Mutating a nanobody against the recombination enhancement function nuclease

The target is the recombination enhancement function nuclease: MRSGWRLSDIMQSIINGNRKDRCYICGRYGSMQEHHMMHGTANRRNAEHYGLKVYLCPRCHHRVHCEPGGELDLELKKLAQAEFERKWGHKEWMKVFQKNYL

The starting nanobody, numbered sequentially along its chain, is: QVQLVESGGGVVQPGRSLRLSCAASGSYPFLPYMGWYRQAPGKQRELVASISYDSSNTNYADSVKGRFTISRDNSKNTMYLQMNSLKPEDTAVYYCYALPGYYGGSVLDNPDAYWGQGTQVTVSS

Backbone model:
Amino acid sequence: MRSGWRLSDIMQSIINGNRKDRCYICGRYGSMQEHHMMHGTANRRNAEHYGLKVYLCPRCHHRVHCEPGGELDLELKKLAQAEFERKWGHKEWMKVFQKNYL
Amino acid sequence: QVQLVESGGGVVQPGRSLRLSCAASGSYPFLPYMGWYRQAPGKQRELVASISYDSSNTNYADSVKGRFTISRDNSKNTMYLQMNSLKPEDTAVYYCYALPGYYGGSVLDNPDAYWGQGTQVTVSS
């Protein structure tokens, strides 16, 4: 447990308009799966910490995972970086995730 | 900030076609929902069409169903409205919009919505 973190620093999601009942990609209602926008052991943990998550229906979630580095996957990573940088800046993004998608 | 720029408007005779484009640019690269509103002289803006990121979920106003087709090309960050069989009542300023995500209620009431400057479509003989 990081001693400097407060409960308010652990976010559900910082992505605007992210809803538990609608797919972020196709807009359909239903049961959604939580998608961490950054992948890898450390990246996934940091995505959880910084709220870099969206809700996707099973079909769209499968599409993103079936094509790592594909169009959908890359667009979600760009969005994650853009929203992160609005809050914490580019230098912090590079410190945490070590790769520039923008 | 996202900037939306419409193009393709003009003056055409009834029964003809126009294709509107809306190009998105800026520091916010992902726009899951886009669409078109229009505003005729003396009227409020009304929804014309909307489209999801993957184009699998489209919606049309009853007055344009069967005549207008919305589409998008995410590789160009551009949305299109193909307007066939144009009628004088389609005369309006057409505005593209984009949303960063889902919100309840009307797009017109959403402070996070991005809007273009509008493009004039005039259908007259």

Every structure and outcome here is a computed prediction, with no measurement behind it.

How should the S27N+Y33H+G101K variant rank against its parent, the starting nanobody, in binding the target?

Result: Below it in predicted binding, so the parent stays. In the parent, Y33 in CDR1 hydrogen-bonds to the backbone of target C23, G101 in CDR3 grazes target N16, G17 and Y24, and S27 has no lasting contact. The variant cannot be placed reliably. Lysine may crowd the space beside glycine, but this trial isolates no mutation.

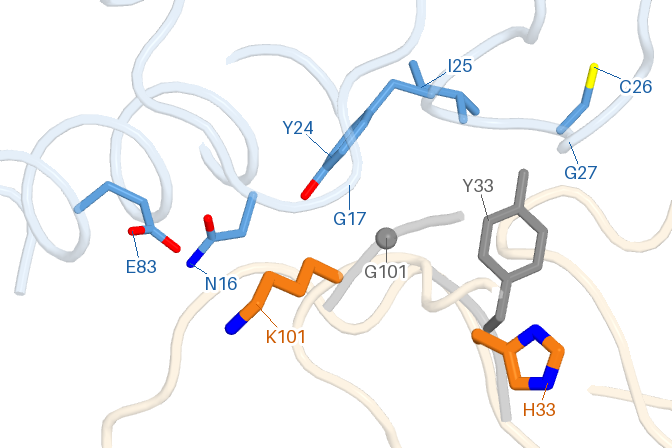
G101K and Y33H near target N16, G17, Y24 and G27, with old side chains gray, new ones orange and target residues blue. Dashes in these pictures mark polar contacts in a single prediction; the text goes by what most predictions agree on, which may be fewer bonds.

Is there any binding penalty from F30M?

Result: None; the prediction is a bonus, and this variant becomes the parent. In CDR1, F30 rests against target Y24, I25, E75 and L79. Methionine keeps Y24 and L79 and reaches L76 on the target helix, while binder P29 settles against target L79 and A82. A flexible hydrophobic chain may fit this patch better than a rigid ring.

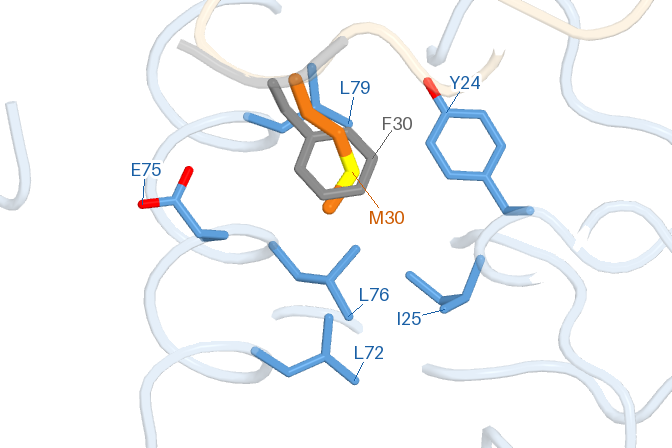
F30M among target Y24, I25, E75, L76 and L79.

Is complex formation favored or disfavored by Y33L+G104S?

Result: Strongly favored, as modelled, and both mutations are carried forward. Binder Y33 by now only brushes target R22, and leucine finds no steady partner. Binder position 104 skims target R19 as either glycine or serine. Binder N57 gains packing against target R28, but the contacts hardly explain so large a gain.

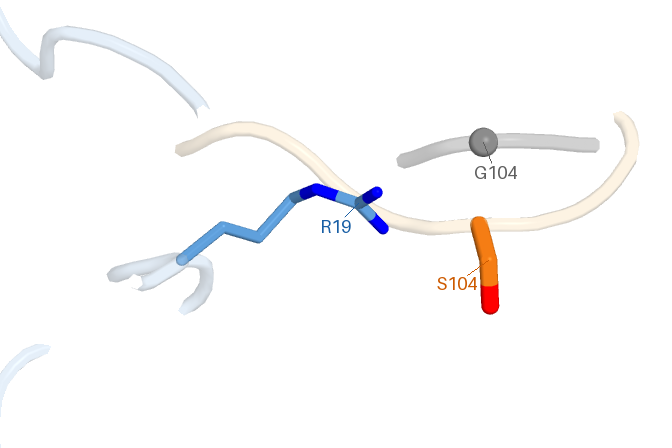
G104S beside target R19.

Where does Y28D+P29M rank against the parent?

Result: Far below it in predicted binding. Binder Y28 lies against target L79 and hydrogen-bonds to E83, while binder P29 sits on target K78, L79 and A82. Aspartate only grazes this helix, and methionine has no stable contact. A short, charged side chain probably makes a poor cover for this largely nonpolar surface, though either mutation could be responsible.

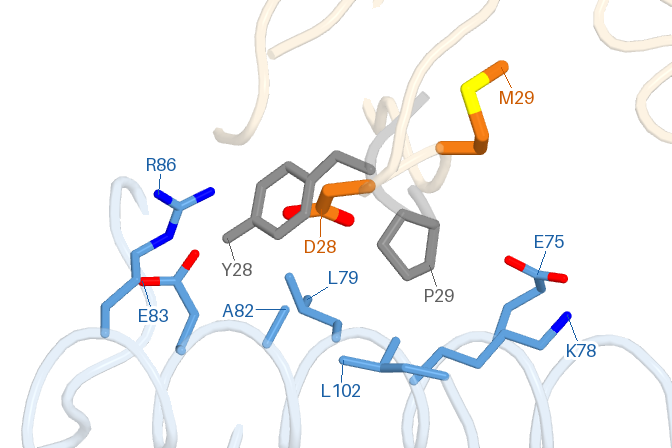
Y28D and P29M near target K78, L79, A82 and E83.

Does P29I+P32T+D112N carry any binding penalty?

Result: None; computed binding improves, and this is the new parent. Binder I29 gives up proline's packing and merely brushes target E75, T32 keeps the contact with target Y24, and N112 just reaches target N16. Binder Y28 leaves target E83 to pack against and hydrogen-bond with E75, while binder S52 loses its bond to the target C26 backbone. A resettled CDR1 may explain the gain, but no single mutation can claim it.

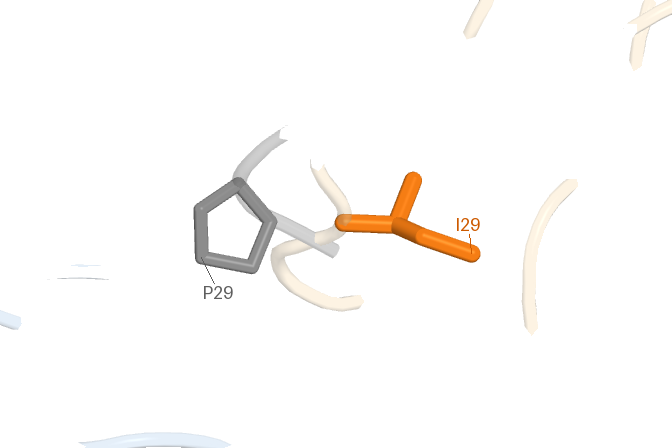
P29I, with the old binder laid onto the new pose and no target residue near enough to draw.

Does Y53R favor or disfavor the complex?

Result: It is predicted to disfavor it heavily. Y53 in CDR2 makes a backbone-to-backbone hydrogen bond with target I25 and leans on target L72 and E75. Arginine replaces these with a salt bridge to E75, and binder Y28 and M30 lose their packing there. An exposed charge pair apparently cannot repay the lost ring packing and backbone bond.

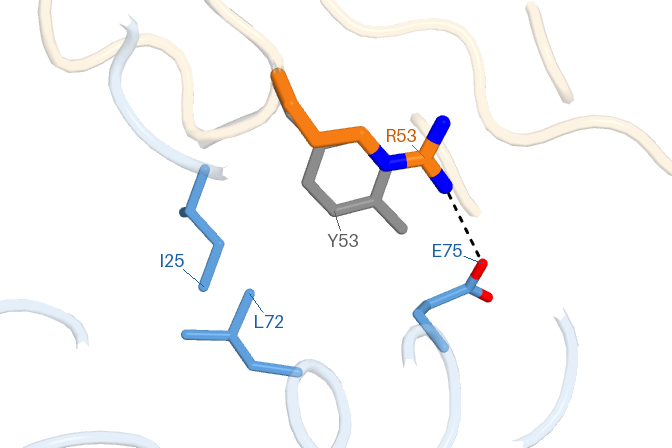
Y53R with target I25, L72 and E75.

How does Y102F+S104R compare with the parent in binding?

Result: About level in the prediction, so the parent stays. In CDR3, F102 keeps tyrosine's backbone bond to target G17 and its packing against R19, R22, Y24 and G27, losing only the hydrogen bond to the G27 backbone. Binder R104 packs against target R19 despite their like charges, and the binder Y103 backbone gains a bond to R19. The hydroxyl at 102 seems dispensable, unless opposing effects cancel.

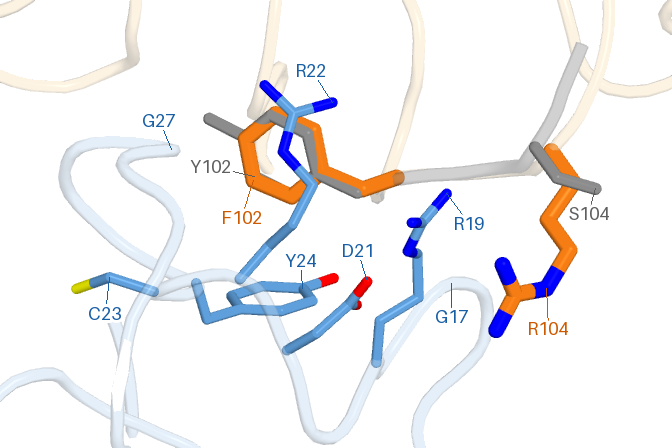
Y102F and S104R near target G17, R19, R22, Y24 and G27.

Is there a binding cost to Y28I+Y102K?

Result: Yes, a large predicted one. The parent's Y28 lies along the target helix from E75 to A82, and its Y102 lies against target R19, R22 and Y24. With both replaced, no dependable pose emerges. Repulsion between lysine and those arginines is plausible, but cannot be separated from the loss of the rings.

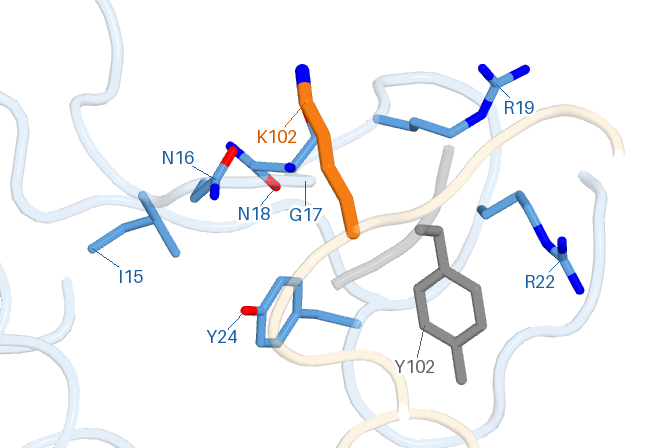
Y102K near target G17, R19, R22 and Y24, with the variant laid onto the parent's pose.

Is association with the target favored or disfavored by M30Y+G101S?

Result: Strongly disfavored, by prediction. Binder M30 nestles among target Y24, E75, L76 and L79, and binder G101 passes close to target N16, G17 and Y24. The variant's placement is too uncertain to read contacts from. Both mutations add bulk, so crowding at either site is a reasonable guess.

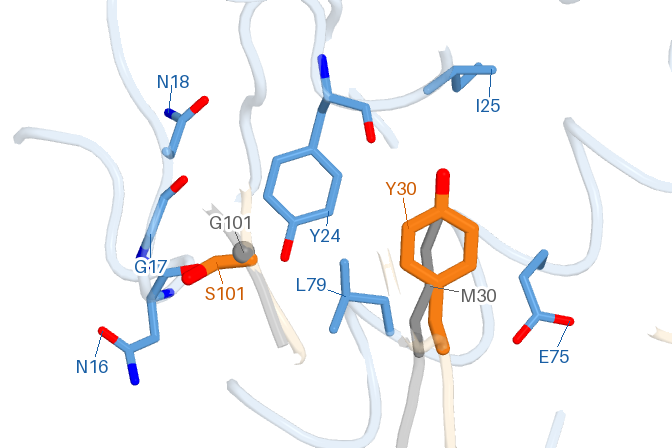
M30Y and G101S near target N16, G17, Y24, E75 and L79, with the variant laid onto the parent's pose.

Where should M30F+Y102L+Y103L stand relative to the parent?

Result: Far below it in modelled binding. Binder F30 loses target L76, L102 loses target G27, and L103 trades tyrosine's packing against target N16 and G17, and its hydrogen bond to N16, for glancing contact with R19 and R22. Reversing F30M probably costs something, and leucines likely cover the target loop less well than flat rings.

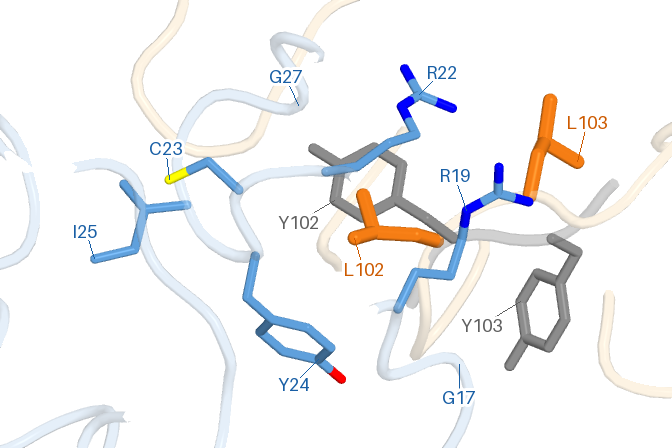
Y102L and Y103L near target G17, R19, R22, Y24 and G27.

Any binding penalty from Y28V+Y102F?

Result: Yes, a penalty is predicted. Binder Y28 hydrogen-bonds to target E75 and to the backbones of E75 and L79, whereas valine only grazes E75. Binder F102 again keeps the ring's packing. Since Y102F appears tolerated in the earlier trial, the shortened side chain at 28 is the likelier cause.

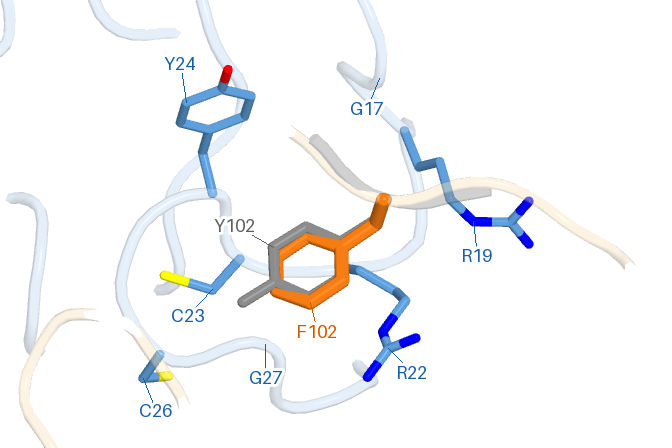
Y102F among target G17, R19, R22, Y24 and G27.

Does Y102S help or hinder complex formation?

Result: It hinders it greatly, as computed. Serine keeps the backbone bond to target G17 and contact with R22, but loses R19, Y24 and G27. Binder Y28 also loses part of its hold, and new hydrogen bonds elsewhere do not compensate. This lone mutation suggests that the ring matters, perhaps because its broad face suits neighboring arginine and tyrosine side chains.

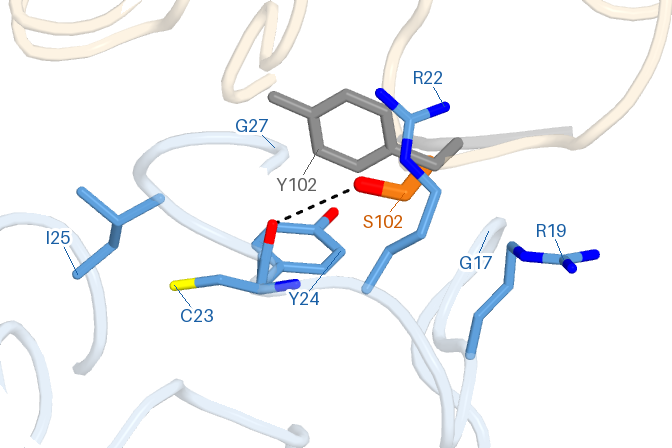
Y102S with target G17, R19, R22, Y24 and G27.

How should S56L+N57L be ranked against the parent?

Result: Far lower in expected binding. Binder position 56 keeps its backbone bond to target R28. Binder L57 packs against target G27 and R28 but lacks asparagine's hydrogen bond to the C26 backbone, and binder Y53 loses its backbone bond to target I25. CDR2 may need the polar amide to stay aligned with this loop.

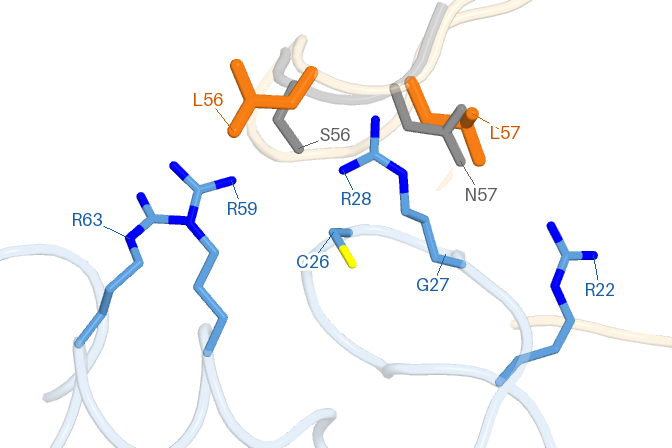
S56L and N57L near target C26, G27 and R28.

Does Y28R come at any cost to binding?

Result: Yes, predicted binding is weaker. Arginine keeps only the contact with target L102, giving up tyrosine's hydrogen bonds and its packing against target E75, K78, L79 and A82. No salt bridge to E75 appears. This helix seems to prefer a ring lying along it to a flexible, charged chain.

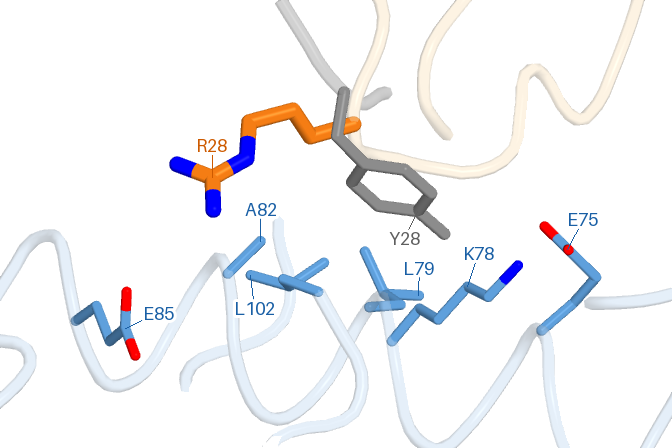
Y28R near target E75, K78, L79, A82 and L102.

Is the complex favored or disfavored by S56E+G101L?

Result: Sharply disfavored in the prediction. In the parent, the S56 backbone bonds to target R28, and G101 skims target N16, G17 and Y24. The variant has no trustworthy pose, like the others that replace G101. Glycine's small size or backbone freedom may be needed, although it is never mutated alone.

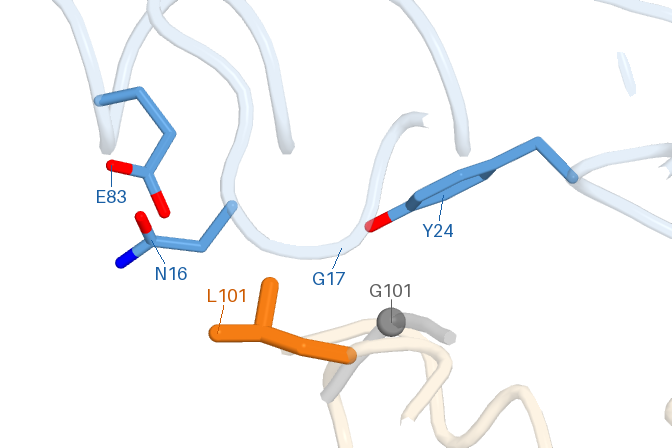
G101L near target N16, G17, Y24 and E83.

Where does Y28F+S56T+Y102P fall relative to the parent?

Result: Far below it in computed binding. Binder F28 loses tyrosine's hydrogen bonds and touches only target E75, while T56 keeps the backbone bond to target R28. Binder P102 loses the backbone bond to target G17, consistent with proline's missing amide hydrogen, along with contact to R19 and G27. Either tyrosine replacement could account for the drop.

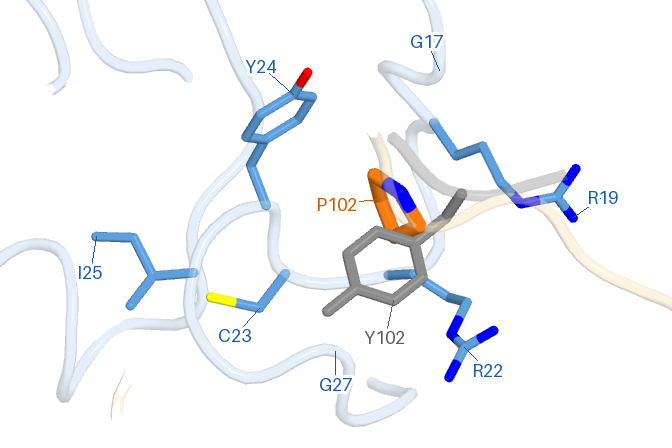
Y102P among target G17, R19, R22, Y24 and G27.

Is there any binding penalty from I29P+T32P+L33Y?

Result: Yes, a heavy predicted penalty, and the parent stays. Binder I29 brushes target E75, T32 rests on target Y24, and L33 has no steady partner, yet restoring the starting residues leaves no reliable pose. Such sparse contacts do not explain this; an effect on the shape of CDR1 is possible.

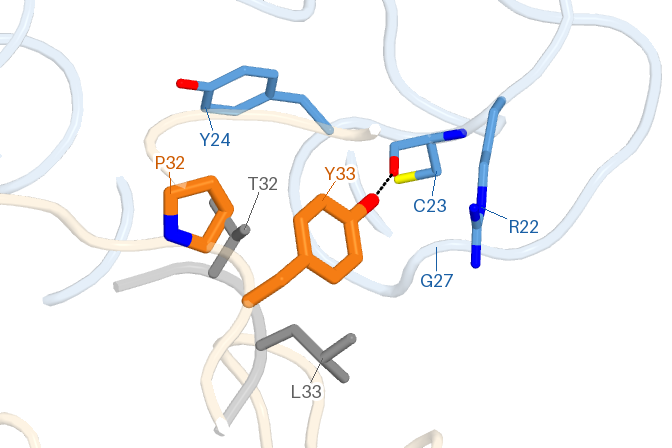
L33Y and T32P near target R22, C23, Y24 and G27.

The best design overall carries P29I+F30M+P32T+Y33L+G104S+D112N. Its interface is modelled with confidence, and it is predicted to bind far better than the starting nanobody.

Its sequence is: QVQLVESGGGVVQPGRSLRLSCAASGSYIMLTLMGWYRQAPGKQRELVASISYDSSNTNYADSVKGRFTISRDNSKNTMYLQMNSLKPEDTAVYYCYALPGYYSGSVLDNPNAYWGQGTQVTVSS

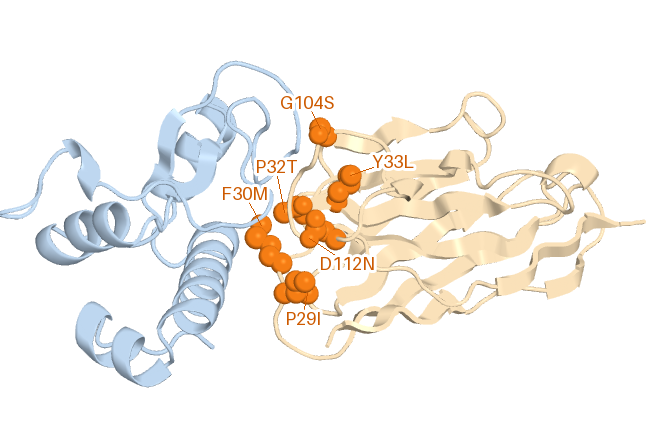
The final complex, with the target pale blue, the binder pale orange and side chains that differ from the start as orange spheres.

What, then, does this target want from a binder? Along the target helix from E75 to A82, the predictions favor tyrosine at binder position 28, supplying both packing and hydrogen bonds, and flexible, hydrophobic methionine at 30. Around target I25 to R28, they favor binder Y53 with its ring and backbone bond, and probably a hydrogen-bonding asparagine at 57. Binder D54 adds a salt bridge to target R63, though no trial tests it. On the target loop from N16 to Y24, they favor an aromatic ring at binder position 102 whose backbone can bond to target G17, with binder Y103 beside it.

The predictions also favor keeping binder G101, and I29, T32 and L33 as a group, though that evidence comes from combined mutations. They argue against small, aliphatic or charged replacements for the interface tyrosines, even when a new salt bridge is on offer.